The binder covers a surface of short strands, loops and a small helix on a B box-type domain-containing protein from the Asgard group. This surface is rich in cysteines and mixes nonpolar side chains with charged ones.

Target sequence: MYHVAASSCEICGEDEMHLVSCKMCGAYVCPQCVTHDTQLCLNCVEARCQICGEYLASRACNICGRLVCEDHGMKVDESTICDYCRKREA

The starting design is a 79-residue helical minibinder: PPSFDVEERFKIMRNLINDLKALYDKIKDKKILQMIDIAFESFERLSDKYKKGEMDEEDKKEMRKLFVQLIPILKIINQ

Structure prediction before any mutation:
Amino acid sequence: MYHVAASSCEICGEDEMHLVSCKMCGAYVCPQCVTHDTQLCLNCVEARCQICGEYLASRACNICGRLVCEDHGMKVDESTICDYCRKREA
Amino acid sequence: PPSFDVEERFKIMRNLINDLKALYDKIKDKKILQMIDIAFESFERLSDKYKKGEMDEEDKKEMRKLFVQLIPILKIINQ
């Protein structure tokens, strides 16, 4: 299904004829809101795992607040502890 | 690889929302708490639409915007 009114950049809201798809999250963004080299939207640059950088973060460390993916955060009861904080306690 | 899988996005959002709930009681800034409350309500509304198969393209955009709203909150808490 195509969308007739969906030509707006999802980050800045400007109407744009040439939106680029973010390789990490799929958002349609203008060229000003995407990296040249990795084709990541500015939100994904901020929201990617702060340990590996390869995936969107899916957890936030309850000790230091790092955004981490499922591979770099351990769930302890109701808390998430990132690999850096976990290794520092060892 | 298509990175706009609605199901995968909800898994990510659910995890972030749950971690934010675990941090909620540590937050003392009422303005930040109000932003978090709005995000919780938006997530519940979108989650309900997803369960009923009623998400349209505007709802998918709202889901992406909700993710954007969470990032600065989590960074503020990180400080």

Every structure and effect described here comes from a prediction model, and nothing is measured in the lab. Each variant is compared with the parent sequence, meaning the best design up to that point. All changes are in the binder.

## Variant 1: Positions 9 and 64

Arg9→Trp/Arg64→Glu replaces arginines in the first and third helices. Their contacts are unknown, because the model cannot reliably place the starting design on the target. The result is a predicted loss. Placement stays uncertain, so contacts offer no explanation, and the parent sequence is kept.

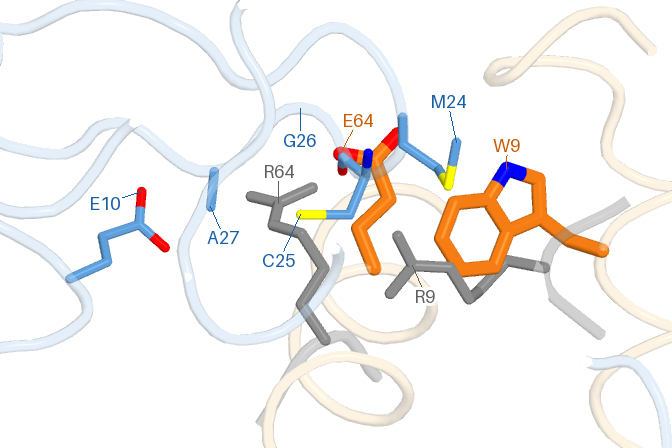
Arg9→Trp/Arg64→Glu near target Glu10, Met24 and Cys25, with old side chains gray, new ones orange and target residues blue. Here and below, any dashes link polar atoms that lie close in one sampled model; the text goes by what most predictions agree on, which may be fewer bonds.

## Variant 2: Positions 16 and 23

Leu16→Val/Leu23→Phe shrinks one leucine of the first helix and enlarges another, neither with a known partner. Predicted binding is about the same. The binder still has no settled position, and both leucines stay.

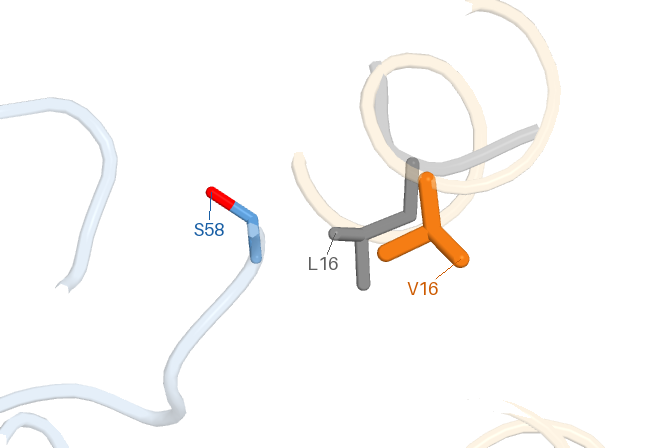
Leu16→Val near target Ser58, with the old binder overlaid on the new pose.

## Variant 3: Positions 9 and 75

Arg9→Glu/Lys75→Tyr removes positive charges from the first and third helices, again at positions with no established contacts. The variant is less likely to bind, by the model, and is dropped. Both this pair and the first remove Arg9 and make the binder more negative, but without a reliable pose the cause remains open.

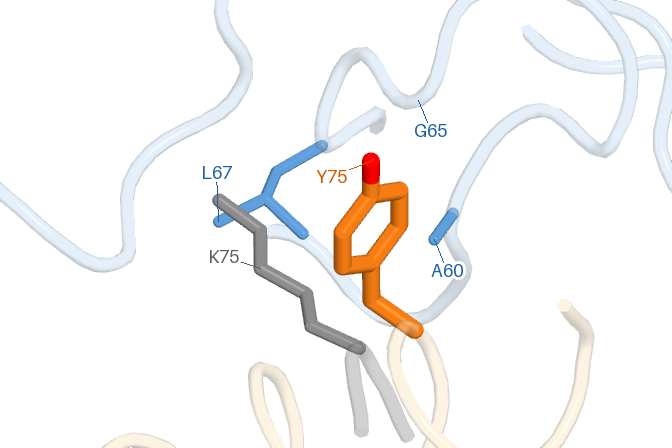
Lys75→Tyr near target Ala60, Gly65 and Leu67, with the old binder overlaid on the new pose.

## Variant 4: Position 4

Phe4→Arg exchanges an aromatic ring in the N-terminal loop, its partners still unknown, for a charged side chain. The model finds essentially no difference. No defined interface emerges, and Phe4 remains.

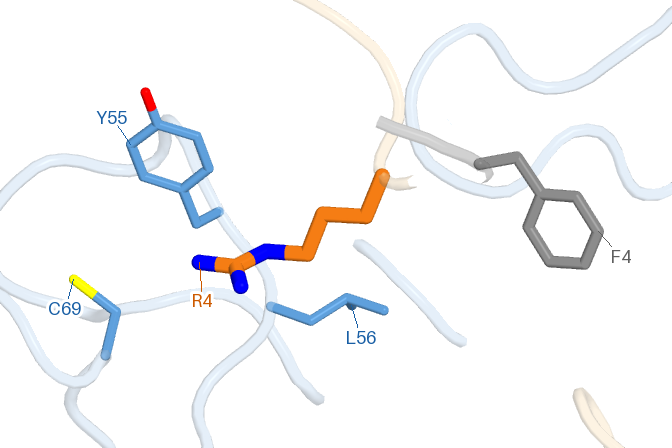
Phe4→Arg near target Tyr55 and Leu56, with the old binder overlaid on the new pose.

## Variant 5: Positions 68 and 78

Val68→Leu/Asn78→Arg lengthens two side chains of the third helix, neither yet assigned a contact. The modelled interaction holds level. The docking remains unresolved, and neither change is carried forward.

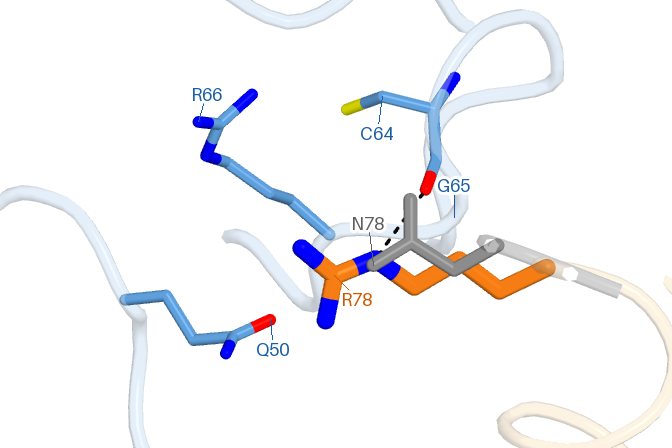
Asn78→Arg near target Gln50, Cys64, Gly65 and Arg66.

## Variant 6: Position 68

Val68→Phe puts a ring in place of the same small, branched residue, whose contacts are undefined. This variant is more likely to bind, by the model, and becomes the parent sequence.

The binder now takes a definite position, with Phe68 lying against target Cys25, Asn43, Cys44 and Ala47. A flat ring probably covers this largely nonpolar patch better than valine can. Leucine, tried alongside another change, gave no such pose.

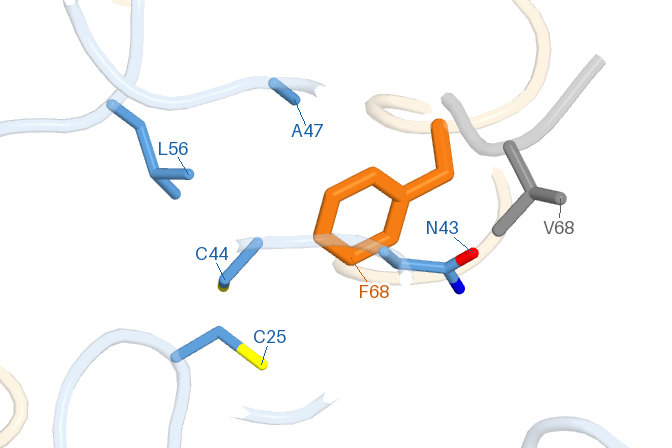
Val68→Phe among target Cys25, Asn43, Cys44, Ala47 and Leu56.

## Variant 7: Positions 57 and 78

Glu57→Leu/Asn78→Asp alters the third helix, where Glu57 grazes target Tyr28 and Asn78 rests against target Asn62. The modelled interaction gets weaker, so the pair is discarded.

Leu57 finds no lasting partner, and Asp78 meets target Gly65. The binder shifts, and its Asp19 loses a salt bridge to target Lys75. That lost charge pair may contribute, though it cannot be traced to either change alone.

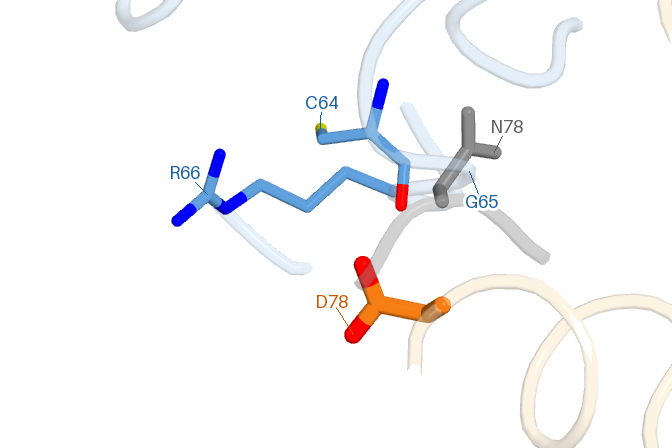
Asn78→Asp near target Cys64, Gly65 and Arg66, with the old binder overlaid on the new pose.

## Variant 8: Position 64

Arg64→Lys keeps the positive charge while altering its shape. The arginine forms a salt bridge with target Glu10 and lies across target Cys25, Gly26 and Ala27. The model predicts a loss, and Arg64 stays.

With lysine, the binder can no longer be placed reliably. Charge alone is evidently insufficient: arginine's broad guanidinium group probably pairs with the carboxylate while covering the neighboring surface. The earlier predicted loss involving Glu64 fits this reading.

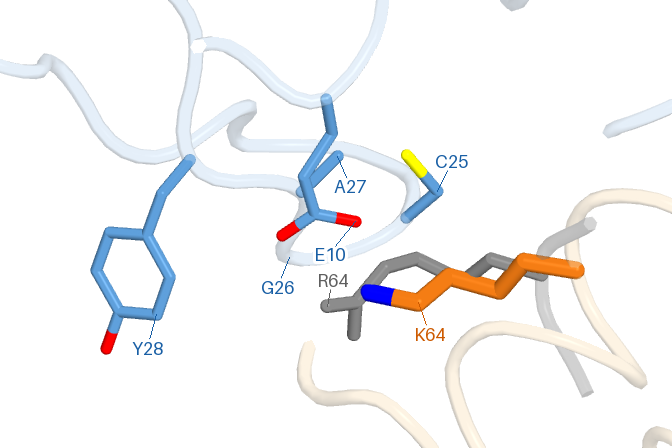
Arg64→Lys beside target Glu10, Cys25, Gly26 and Ala27.

## Variant 9: Position 78

Asn78→Ala trims the side chain that touches target Asn62. Here the modelled interaction gets stronger, and Ala78 joins the parent sequence.

A backbone hydrogen bond now links Ala78 to target Asn62, and binder Leu74 gains contact with target Ala60. Alanine is small and favors helices, so it may let this helix end settle against the target. Arginine and aspartate brought no predicted gain here, although each had a companion change.

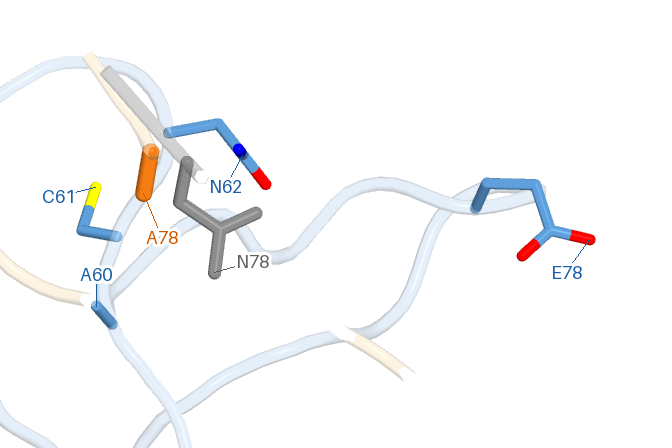
Asn78→Ala near target Ala60, Cys61, Asn62 and Glu78.

## Variant 10: Position 68

Phe68→Trp enlarges the ring that sits on target Cys25, Asn43, Cys44 and Ala47. A large predicted loss follows, and phenylalanine is retained.

Trp68 still touches target Asn43 but leaves the cysteines for target Glu10 and Ala27. Binder Leu16 and Ile71 gain contacts with target Ser58 and Ala47 respectively, while binder Leu74 leaves target Arg59 and Ala78 loses its hydrogen bond. The indole seems too bulky for a patch that valine may underfill.

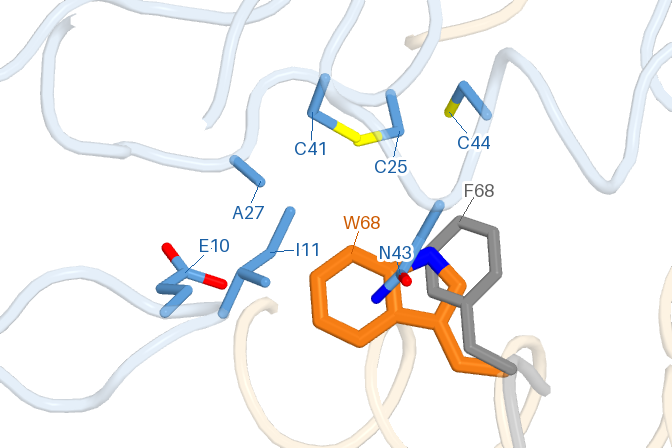
Phe68→Trp among target Glu10, Cys25, Ala27, Asn43 and Cys44.

## Variant 11: Positions 4 and 15

Phe4→Tyr/Asn15→Gly adds a hydroxyl in the loop and removes a side chain from the first helix. Phe4 only brushes target Cys25, whereas Asn15 lies against target Arg59 and hydrogen-bonds to target Glu70. The outcome is a predicted gain, and both changes are carried forward.

The binder repositions. Tyr4 nestles against target Met24 and Leu56, making a backbone-to-backbone hydrogen bond with the former and a hydrogen bond to the backbone of the latter. Binder Pro1 reaches target Lys23, Met24 and Leu40, while Gly15 skims target Ser58 and Arg59. In exchange, binder Asp19 loses its salt bridges to target Arg59 and Lys75, and Phe68 leaves target Ala47. Anchoring the loop plausibly outweighs these costs, but the two changes cannot be credited separately.

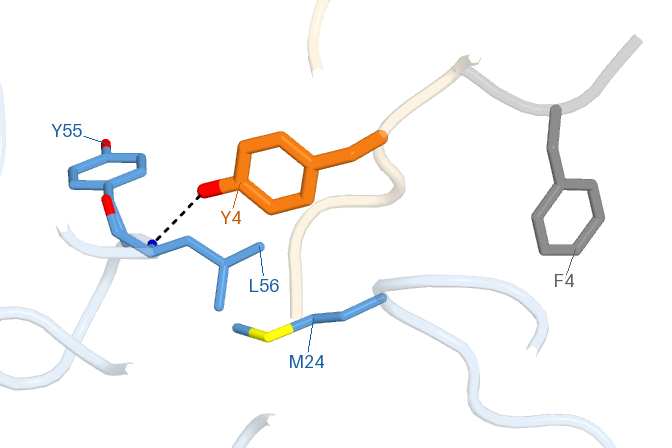
Phe4→Tyr beside target Met24, Tyr55 and Leu56, with the old binder overlaid on the new pose.

## Variant 12: Position 75

Lys75→Ile replaces a binder lysine that touches target Leu67 and holds target Glu46 through a salt bridge and a hydrogen bond to its backbone. The variant is far less likely to bind, by the model, so lysine stays.

Ile75 touches the same target residues but cannot make either polar bond. The charged amino group therefore appears to be what matters, which also fits the earlier pair containing Tyr75.

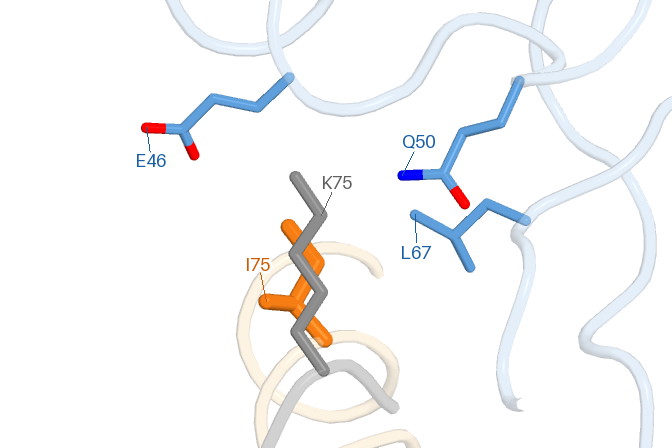
Lys75→Ile beside target Glu46, Gln50 and Leu67.

## Variant 13: Positions 4 and 18

Tyr4→Asn/Asn18→Gly changes the tyrosine bonded to target Met24 and Leu56, along with an asparagine that grazes target Glu78. The modelled interaction gets much weaker, and the pair is rejected.

Neither new residue keeps a stable contact. Binder Pro1 also lets go of the target, although Asp19 regains its salt bridge to target Arg59. Release of the loop is the likely cause, but another glycine could also destabilize the first helix.

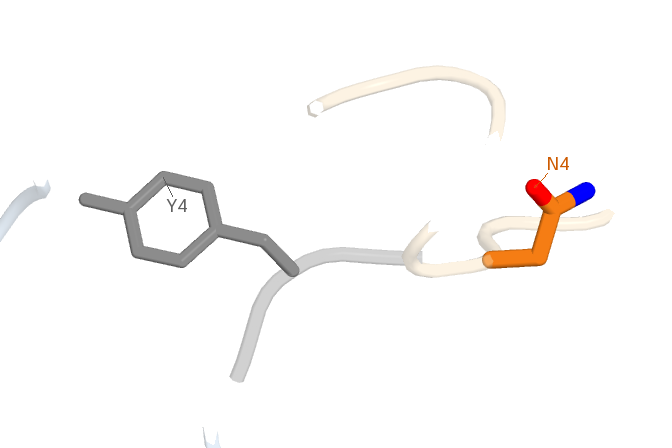
Tyr4→Asn with the old binder overlaid on the new pose and no target residue near enough to draw.

## Variant 14: Position 12

Ile12→Ala shortens a side chain of the first helix that rests on target Leu56 and Ser58. The predicted loss is large, and Ile12 is kept.

Ala12 has no steady partner, and binder Pro1 again detaches. Renewed contacts from binder Asp19 to target Arg59 and from Phe68 to target Ala47 do not compensate. Isoleucine probably supplies nonpolar bulk that also helps seat the N-terminal loop.

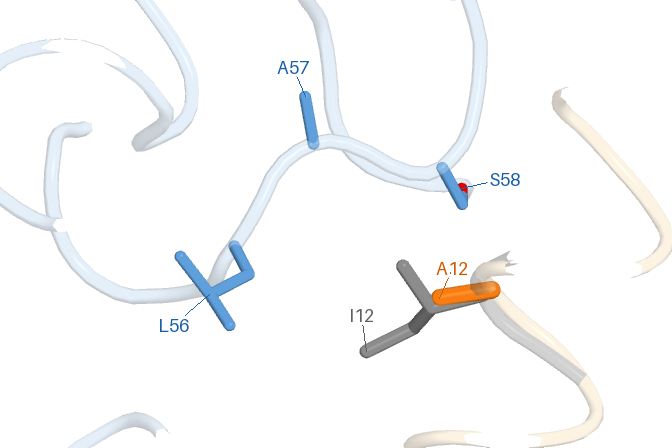
Ile12→Ala beside target Leu56, Ala57 and Ser58.

## Variant 15: Positions 2 and 18

Pro2→Lys/Asn18→Glu introduces opposite charges at separate sites. Pro2 lies against target Met24 and Tyr55, and Asn18 has only its light contact with target Glu78. By the model, this variant is more likely to bind, and it becomes the parent sequence.

Lys2 keeps only the contact with target Tyr55. Glu18 forms salt bridges with target Arg59 and Lys75, and binder Asp19 pairs with that arginine again. Acidic residues facing a basic patch offer a reasonable explanation, though Glu18 is never tested alone.

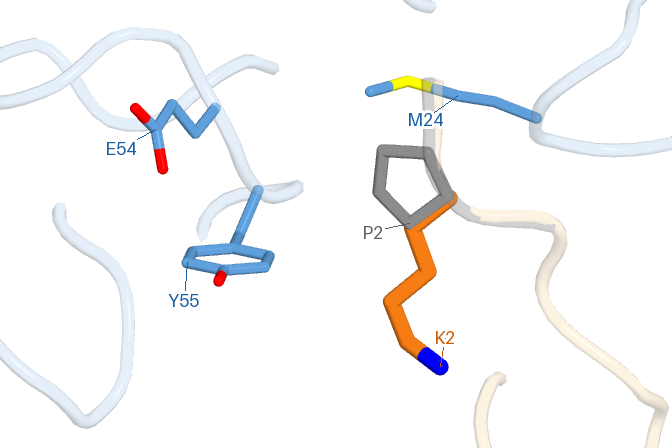
Pro2→Lys near target Met24, Glu54 and Tyr55.

## Variant 16: Positions 3 and 70

Ser3→His/Leu70→Ile changes a loop serine that brushes target Lys23 and Met24 and a third-helix leucine with no regular target contact. Predicted binding is effectively unchanged, and the parent sequence stands.

His3 hydrogen-bonds to the backbone of target Lys23, Ile70 remains unengaged, and binder Leu74 gains contact with target Ala60. A hydrogen bond at the rim may add little because water can supply one too.

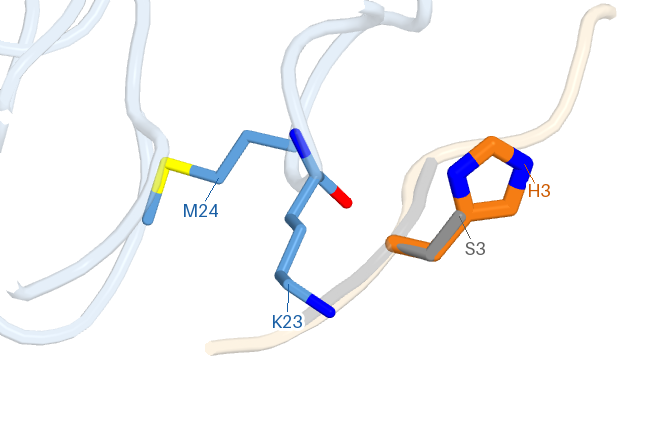
Ser3→His beside target Lys23 and Met24.

## Variant 17: Positions 3 and 23

Ser3→His/Leu23→Arg combines the same loop change with replacement of a leucine that touches target Asn62. The model sees neither gain nor loss, so neither change is kept.

His3 repeats its hydrogen bond, while Arg23 bonds to target Asn62 and the backbone of target Ala60. Binder Leu74 gains target Arg59 and Ala60, but binder Pro1, Ile12 and Leu16 lose target Met24, Leu56 and Arg59 respectively. The new contacts and lost packing may simply cancel.

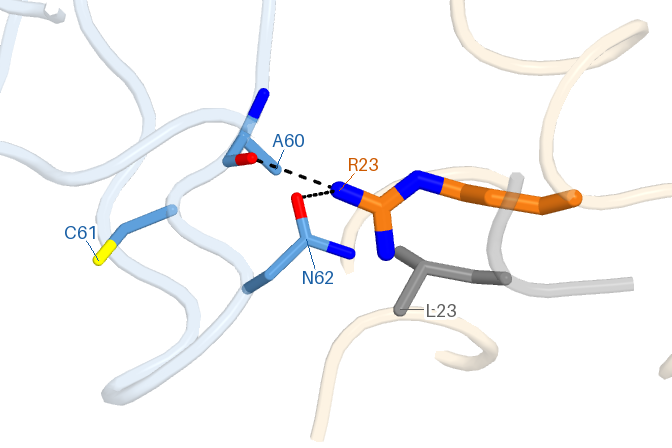
Leu23→Arg beside target Ala60, Cys61 and Asn62.

## What the target wants

The best design is variant 15, carrying Pro2→Lys/Phe4→Tyr/Asn15→Gly/Asn18→Glu/Val68→Phe/Asn78→Ala. It has a well-defined modelled interface and is predicted to be far more likely to bind than the start.

Final sequence: PKSYDVEERFKIMRGLIEDLKALYDKIKDKKILQMIDIAFESFERLSDKYKKGEMDEEDKKEMRKLFFQLIPILKIIAQ

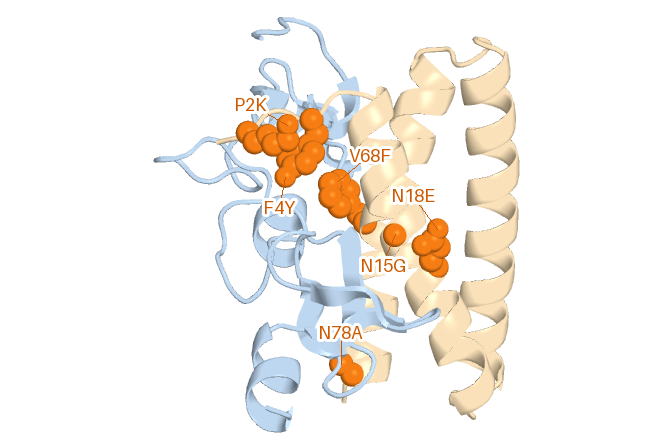
The final complex, with the target pale blue, the binder pale orange and side chains that differ from the start as orange spheres.

The predictions favor nonpolar anchors of the right size: binder Phe68 on target Cys25, Asn43 and Cys44, and binder Ile12 on target Leu56 and Ser58. Binder Phe67, Ile71 and Leu74 extend this packing over target Ala47, Leu56 and Leu67, though they are never varied.

Around these anchors, the predictions favor matched charges, with binder Arg64 facing target Glu10 and binder Lys75 facing target Glu46. They also favor a small residue at binder position 78. With less certainty, since the evidence comes from paired changes, they support binder Tyr4 against target Met24 and Leu56, and acidic Glu18, beside Asp19, at the basic patch of target Arg59 and Lys75.

The model argues against overfilling binder position 68 with tryptophan, shrinking Ile12, substituting lysine for Arg64, or making position 75 nonpolar. Extra hydrogen bonds at the rim bring no predicted benefit in the variants tried.